# Designing a minibinder against an SCP-2 protein from Larsenimonas

A tryptophan stands on the first helix of this target, sharing one face with a phenylalanine and a methionine, with lysines and arginines around the rim. The target is an SCP-2 sterol transfer family protein from Larsenimonas, or possibly one domain of it, and the binder is a helical protein of 89 residues. All structures here are predicted, and each outcome comes from comparing computed interfaces, not from measurement.

Target sequence: MKLRFVLWMLGQLLKRAWRRQPEFRDAVAEKGPLHFGIGLEDLSVARHYHLHADGVEAGEGLPISTQLELRFRDADAAVAFLKRPSPRHFREALMSHRLRVVGDVARLDTLQALLRYLRR

Starting binder: SVRELVRRLLEAYERGDLVAAALIFYELIEEYPRELLPYADEVERRVVRQRGRGDLDPDADEFNRHMLELLKEVEDRDTLERYLEPAAA

Modelled complex:
């Protein structure tokens, strides 16, 4: 399933941004720590990410320590959003019920701001 | 060409640039899965050889598992499509 690979790539892109972009490191230090996860509603595929002052970690699943979860209705919805993440696409996914946010929604603006550093 | 993409994939993979390798591999499985198939054995051999050589970075281990799994899925889809392919008009 391509979603597992895409979620793994997201972790690698976050780690690369940490290594290469001082502005990303500064943003994480200022706004973090952030522990978030992405997966399917049934949790058959899920991955978590921890952004903090000392770096980036990622792993399978959604541990209880996760502050914020993005749960997608199905793999196609998840891959479609992750290919082109934007506030508009995020809002459209929420309004169409392809995406549900679980947990600390106050951290959502931080997540969206940090994901912009992963530009193509 | 697909041959050039595979060459670049293997070069990035061998130098440990996992992000570059992953992006090329994703393009291959997304856009050119049938054209990737003649190279699948070579890619698999490189992954198996790398795993046998050394103590592994966990990220590289995980990438290797994804590559082998996705190559298998492409191969299985091709086999199934050949069985289900309708007769040519």
């Amino acid at each position: 399933m391509k979603l597992r690979f895409v979620l793994w790539m997201l972790g690698q892109l976050l780690k690369r941004a940490w290594r290469r972009q001082p502005e990303f490191r500064d943003a994480v230090a200022e706004k973090g720590p952030l522990h978030f996860g992405i997966g399917l509603e049934d949790l058959s595929v899920a991955r978590h990410y921890h952004l903090h002052a000392d770096g980036v970690e990622a792993g399978e699943g959604l541990p209880i320590s996760t502050q914020l979860e993005l749960r997608f209705r199905d793999a196609d919805a998840a891959v479609a959003f992750l290919k082109r993440p934007s506030p508009r696409h995020f809002r459209e996914a929420l309004m169409s019920h392809r995406l549900r946010v679980v947990g600390d929604v106050a951290r959502l603006d931080t997540l969206q701001a940090l994901l912009r550093y992963l530009r193509r | 060409s697909v041959r050039e993409l595979v060459r670049r994939l293997l070069e990035a993979y061998e130098r440990g640039d996992l992000v570059a390798a992953a992006l090329i591999f994703y393009e291959l499985i997304e856009e050119y899965p049938r054209e990737l198939l003649p190279y699948a054995d070579e890619v698999e051999r490189r992954v198996v050889r790398q795993r046998g050589r050394g103590d592994l970075d966990p990220d590289a281990d995980e990438f290797n598992r994804h590559m082998l799994e996705l190559l298998k899925e492409v191969e299985d889809r091709d086999t199934l499509e050949r069985y289900l392919e309708p007769a040519a008009a």

At the start, the binder's second helix lays V19, A22, F25 and Y26 along the site, while its E30 forms salt bridges with the target's K2 and K83. The fourth helix adds D59, E62, F63, H66, L70 and E73, running from the target's Q12, past W8 and F5, to M1. Every mutation is made in the binder, on the best design so far, called the current lead.

## L23Q

Does L23Q make the binder less sticky toward the target? No, it is predicted to become stickier. Leucine on the second helix only grazes the target's M9, and glutamine grazes M9 and L13, while the binder's I29 comes to rest against the target's K2. A polar side chain may suit this marginal position, though such light contacts explain little. The variant becomes the current lead.

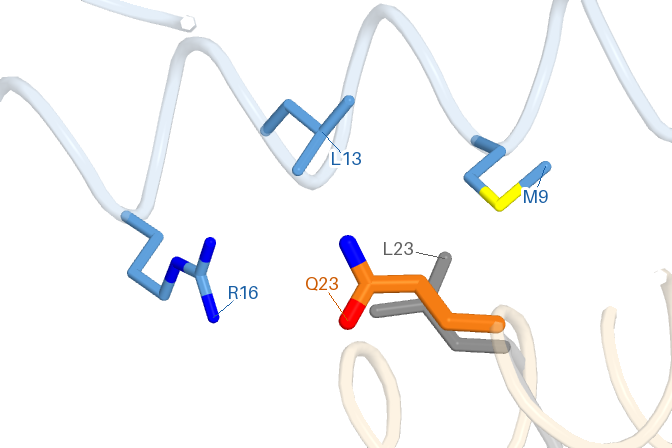
L23Q near the target's M9, L13 and R16, with the old side chain gray, the new one orange and target residues blue. Dashes in these pictures mark polar contacts in a single prediction; a bond that most other predictions lack is treated as absent in the text.

## Y26F

Could Y26F boost affinity for the target? Yes, the prediction is for tighter binding. Tyrosine on the second helix lies against the target's F5, V6 and M9. Phenylalanine keeps these and also reaches V79 and K83, and the binder's E31 gains a salt bridge to K83, although some contacts elsewhere lapse. Without its hydroxyl, the ring probably settles more easily among these greasy side chains. Y26F is carried forward.

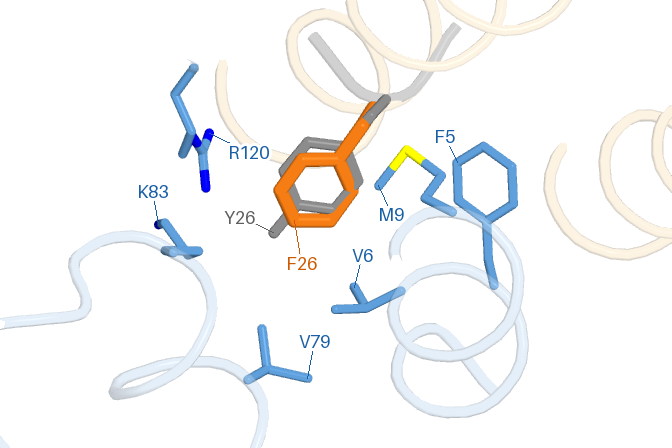
Y26F with the target's F5, V6, M9, V79 and K83.

## D59E and E73F

What do D59E and E73F together do to binding? They impair it in the model. At one end of the fourth helix, the longer E59 keeps aspartate's hydrogen bond to the target's Q12, adds one to W8 and pairs with K15. Farther along, E73 gives up its hydrogen bond to the backbone of the target's M1, and phenylalanine finds no lasting partner. That loss may outweigh the gains, but the mutations cannot be judged separately. Neither is kept.

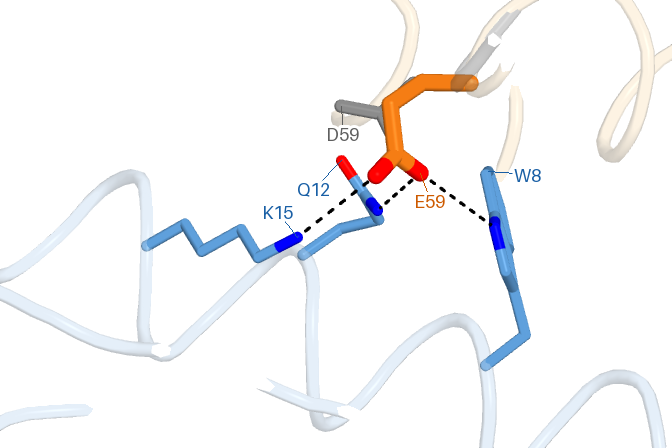
D59E with the target's W8, Q12 and K15.

## E62L

How would you describe the impact of E62L on binding? It is predicted to be strongly negative. Glutamate on the fourth helix leans on the target's W8 and forms a salt bridge with R47. Leucine still touches W8 but offers nothing polar. The likely lesson is that this spot, between a tryptophan and a charged residue, prefers a side chain with a polar tip. The current lead stands.

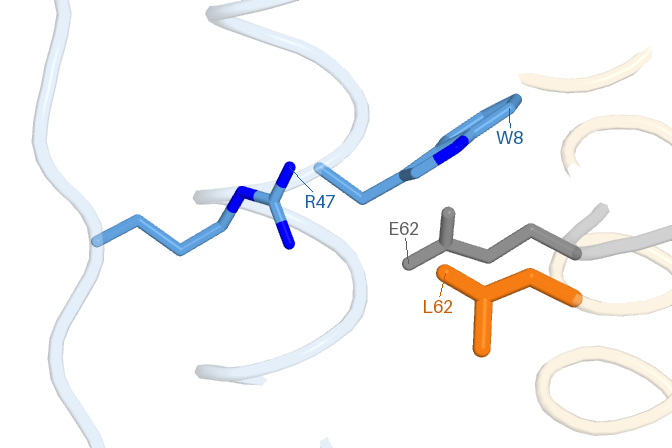
E62L with the target's W8 and R47.

## F26L and E69D

Would a variant with F26L and E69D outcompete the current lead? No, it is expected to lose by a wide margin. Leucine meets the target's K2 and F5 but drops the ring's contacts with V6, M9, V79 and K83, and the salt bridge from the binder's E31 to K83 goes too. On the fourth helix, D69 loses glutamate's faint touch on the target's M1. The poorly filled space at 26 seems the likelier cause, though it is not isolated. Both mutations are discarded.

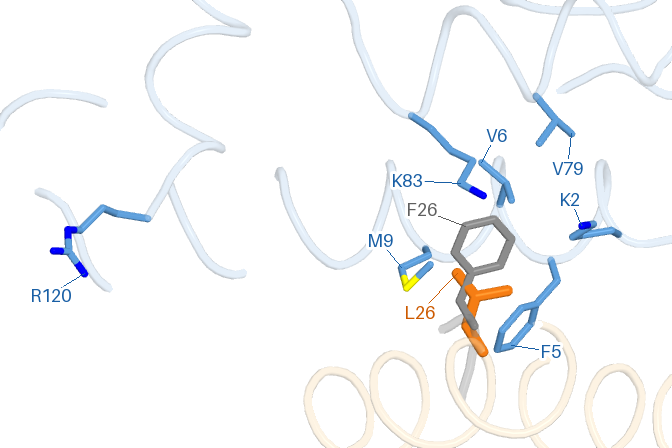
F26L with the target's K2, F5, V6, M9, V79 and K83.

## F26T and F63H

With F26T and F63H, does the binder become less sticky? Yes, much less, according to the prediction. The small threonine abandons the phenylalanine's whole patch and touches only the target's M1. Histidine at 63 keeps the target's W8 but lets go of F5, as does the binder's F25. Stripping so much hydrophobic cover from F5 plausibly costs more than a new salt bridge from the binder's E73 to the target's K2 can repay. The current lead is unchanged.

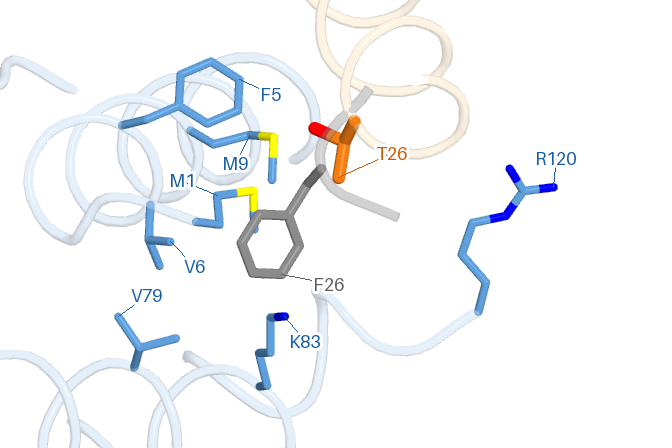
F26T with the target's M1, F5, V6, M9, V79 and K83.

## E62Q and L70Y

Could E62Q with L70Y strengthen binding? No, predicted binding falls sharply. In the current lead, E62 contacts the target's W8 and R47, and L70 nestles among its M1, K2 and F5. The variant cannot be placed on the target with any confidence, so there are no new contacts to read. Tyrosine may be too bulky for the leucine's niche, but that is a guess. The pair is set aside.

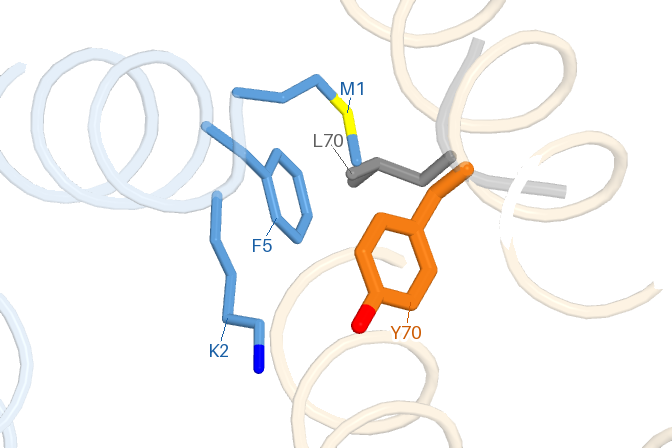
L70Y with the target's M1, K2 and F5.

## D59Y and F63L

What happens to binding with D59Y and F63L? It is severely impaired in the model. The mutations replace an aspartate that hydrogen bonds to the target's Q12 and a ring that lies against its F5 and W8. The resulting binding geometry is too uncertain to interpret. Disturbing a polar anchor and an aromatic contact together may leave the fourth helix poorly seated. Neither mutation survives.

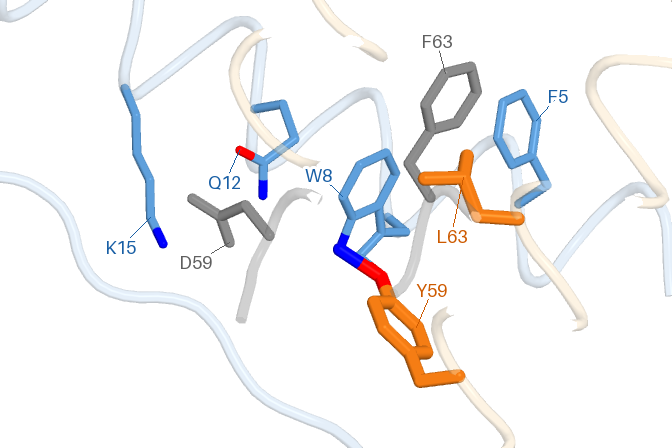
F63L and D59Y with the target's F5, W8, Q12 and K15.

## E44R and H66F

What impact would you expect from E44R and H66F? The computed effect is positive. Position 44, on the third helix, makes no stable target contact with either residue. At 66, phenylalanine keeps histidine's contacts with the target's R4, F5 and W8 and adds M1. The binder's E69 and E73 also settle against M1, though E73 loses its backbone hydrogen bond. A nonpolar ring plausibly suits these aromatic neighbors better, but E44R may contribute as well. Both enter the current lead.

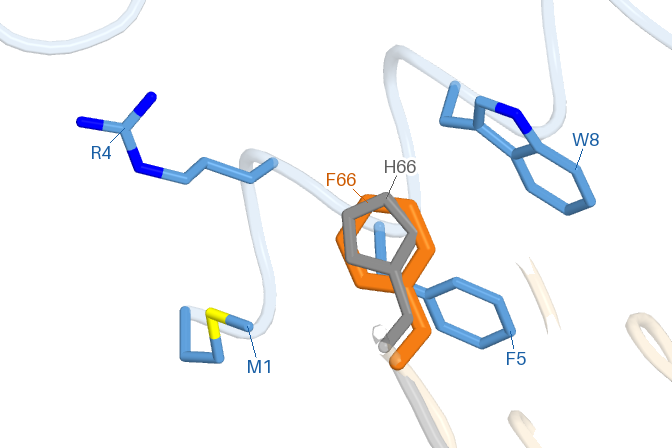
H66F with the target's M1, R4, F5 and W8.

## V19E, F26Y and D55F

Would the variant carrying V19E, F26Y and D55F beat the current lead for the target? No, it is predicted to fall far behind. On the second helix, E19 gains a salt bridge to the target's R19 but loses valine's contact with L13. Tyrosine at 26 loses the target's K83, and loop position 55 stays out of contact. Restoring the hydroxyl reverses an earlier gain, and a charge at 19 may add to the cost, but their shares are unknown. All are dropped.

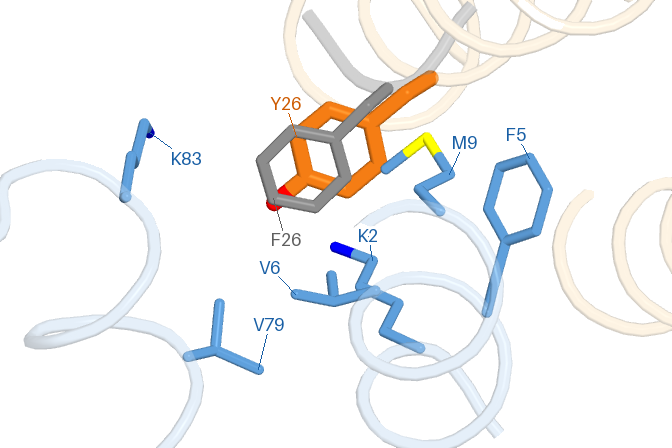
F26Y with the target's K2, F5, V6, M9, V79 and K83.

## E30D, E62A and L70W

Do E30D, E62A and L70W leave the binder less sticky? Yes, modelled binding weakens. The shorter D30 keeps the salt bridges to the target's K2 and K83 but no longer nestles against K83. Alanine at 62 touches the target's W8 without the hydrogen bond that glutamate makes to it in the current lead. Tryptophan at 70 holds M1 but loses K2 and F5, again suggesting a poor place for a large ring. Any of these could matter, and none is retained.

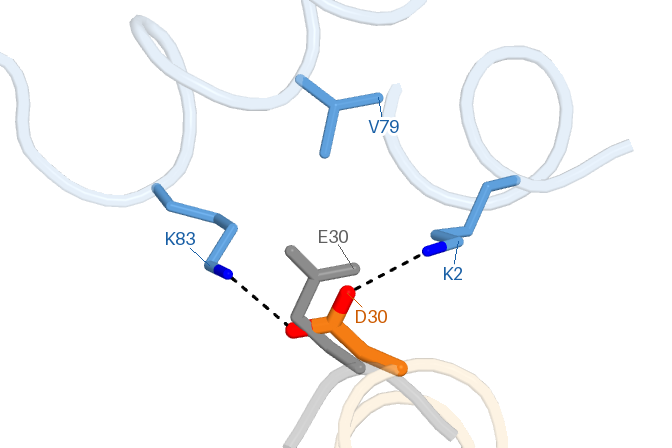
E30D with the target's K2, V79 and K83.

## E62Q, N64D and E69A

Could E62Q, N64D and E69A raise affinity? Yes, they are predicted to raise it. Glutamine at 62 stays against the target's W8, though the hydrogen bond goes. Position 64 has no steady partner before or after, and alanine at 69 touches the target's M1 as glutamate does. These contacts do not explain the gain. Still, position 62 evidently can do without a charge, which casts more suspicion on L70Y in its earlier pairing with E62Q. All three mutations are carried forward.

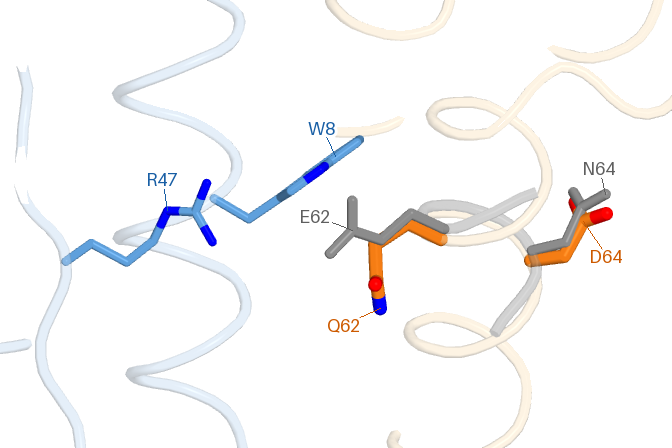
E62Q and N64D with the target's W8 and R47.

## I29W

What does I29W do to binding? It greatly impairs it in the prediction. Isoleucine on the second helix just brushes the target's K2 and F5. Tryptophan presses against K2, but the binder's V19 loses the target's L13, F26 loses V79, and E31 loses its bridge to K83. The large ring probably nudges the helix out of its best position. The current lead keeps its isoleucine.

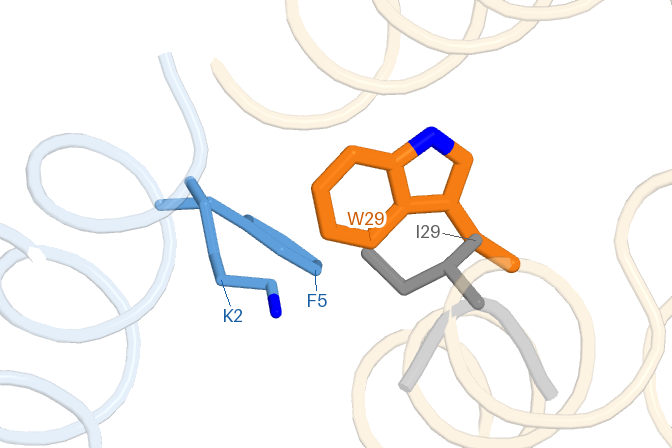
I29W with the target's K2 and F5.

## L18V, E31D and V43I

How would you rate the impact of L18V, E31D and V43I? It is negligible, as computed. On the second helix, V18 picks up a contact with the target's W8 and D31 preserves the salt bridge to K83, while position 43 on the third helix stays clear of the target. The binder's Q23 also gains a hydrogen bond to the target's R16. The extra contacts bring no evident advantage, and the current lead stays.

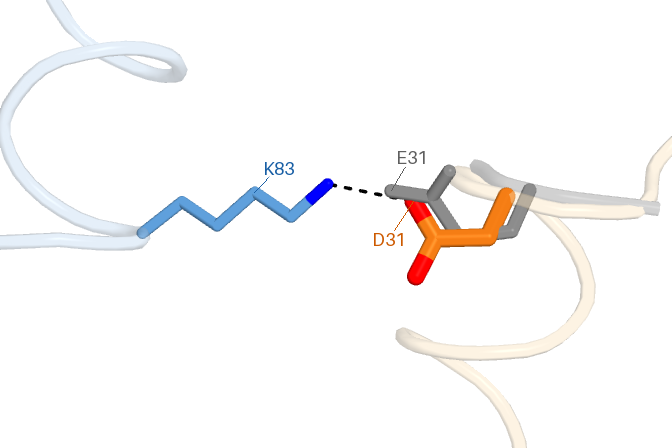
E31D with the target's K83.

## E31D

Would E31D alone outcompete the current lead? Plausibly not, since the two are predicted to be evenly matched. Either acid forms the salt bridge with the target's K83, perhaps because a flexible lysine can accommodate both lengths. E31 is retained.

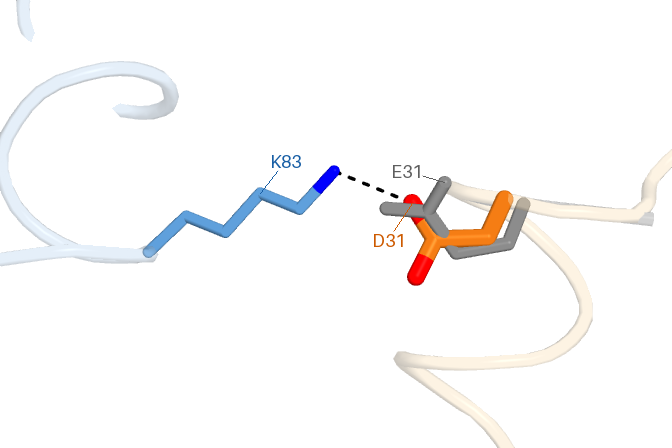
E31D as a single mutation, with the target's K83.

## D59P and Q62L

Is the binder less sticky with D59P and Q62L? Yes, it is expected to be far less sticky. Proline loses aspartate's hydrogen bond to the target's Q12 and only skims W8 and Q12. Leucine at 62 still touches W8, but the binder shifts on the target. Proline can distort a helix, and leucine has already fared badly at 62, so both may contribute. Neither is kept.

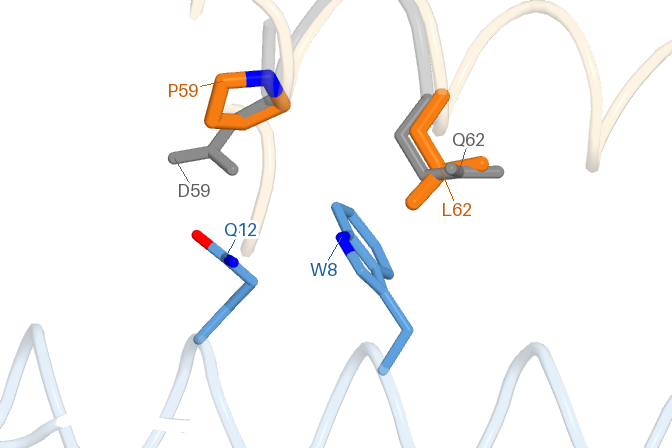
D59P and Q62L with the target's W8 and Q12.

## L56P

Could L56P boost binding? No, predicted binding stays level. Neither residue at this loop position has a lasting target contact, and loops generally accept proline more readily than helices do. The current lead is unchanged.

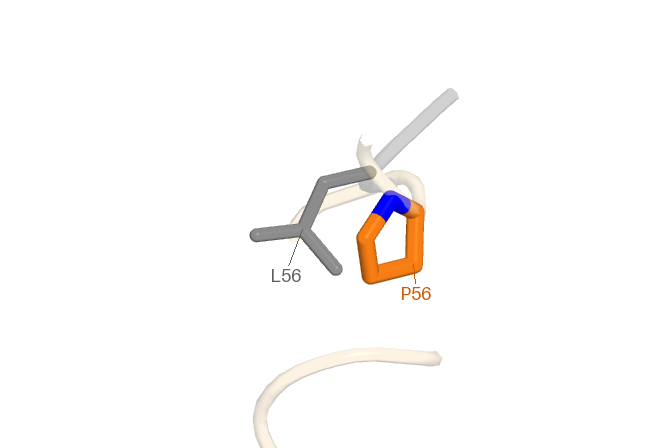
L56P, with no target residue close enough to be drawn.

## S1G and R77E

What do S1G and R77E do to binding? They leave it about the same in the model. Neither the binder's first residue nor position 77 on the fourth helix engages the target, before or after, which may be why even a charge reversal passes unnoticed. They are not adopted.

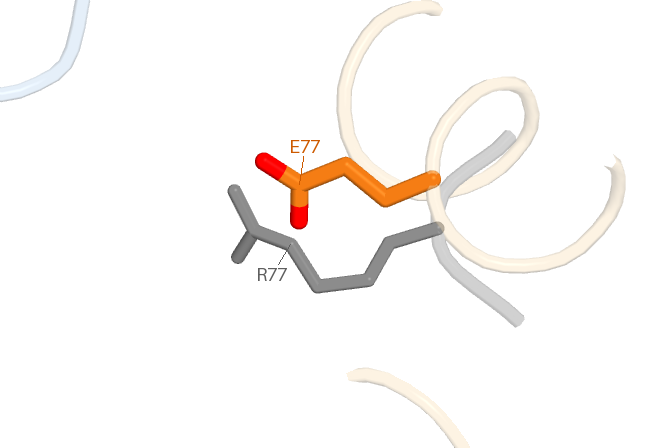
R77E, with no target residue near enough to be shown.

## Q62E, F66M and A69E

How would you describe the impact of Q62E, F66M and A69E? The prediction is strongly negative. E62 regains a hydrogen bond to the target's W8 and a salt bridge to R47, but sits close to the target's like-charged E60. M66 touches the same M1, R4, F5 and W8 as phenylalanine, and E69 still touches M1, while the binder's F26 loses the target's K2 and V79. Charge repulsion and the loss of a flat ring are both plausible causes. The variant is rejected.

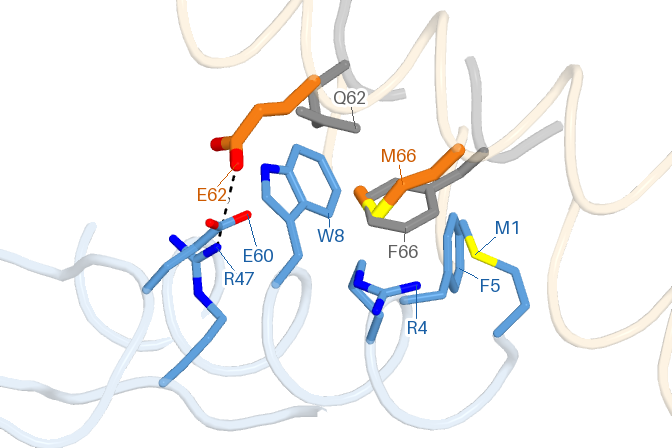
F66M and Q62E with the target's M1, R4, F5, W8, R47 and E60.

## The final design

The best design carries L23Q, Y26F, E44R, E62Q, N64D, H66F and E69A. It is predicted to bind far better than the starting binder, and its interface is modelled with confidence.

Final binder: SVRELVRRLLEAYERGDLVAAAQIFFELIEEYPRELLPYADEVRRRVVRQRGRGDLDPDADQFDRFMLALLKEVEDRDTLERYLEPAAA

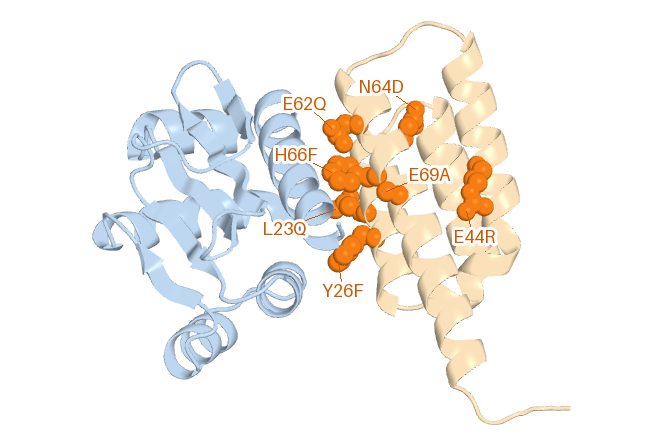
The final complex, with the target pale blue, the binder pale orange and the side chains that differ from the start as orange spheres.

## What this target wants

The predictions favor an aromatic cover over the target's first helix. Phenylalanine at binder position 26, reaching from the target's F5, V6 and M9 to V79 and K83, has the most direct support. The binder's F63 and F66 lie against both F5 and W8, and its F25 against F5, though 63 and 66 change only alongside other mutations and 25 is untested. Smaller hydrophobic residues at binder positions 19, 22 and 70 complete the surface.

Around the rim, the predictions favor polar side chains on the binder: acids at 30 and 31 facing the target's lysines, aspartate at 59 for its Q12, and glutamine at 23 and 62. Either acid serves at 31, and a new salt bridge is no guarantee of a gain.

The clearest things to avoid are tryptophan at 29 and leucine at 62. The predictions also lean against tyrosine or smaller residues at 26 and, less certainly, against large rings at 70 and any replacement of D59.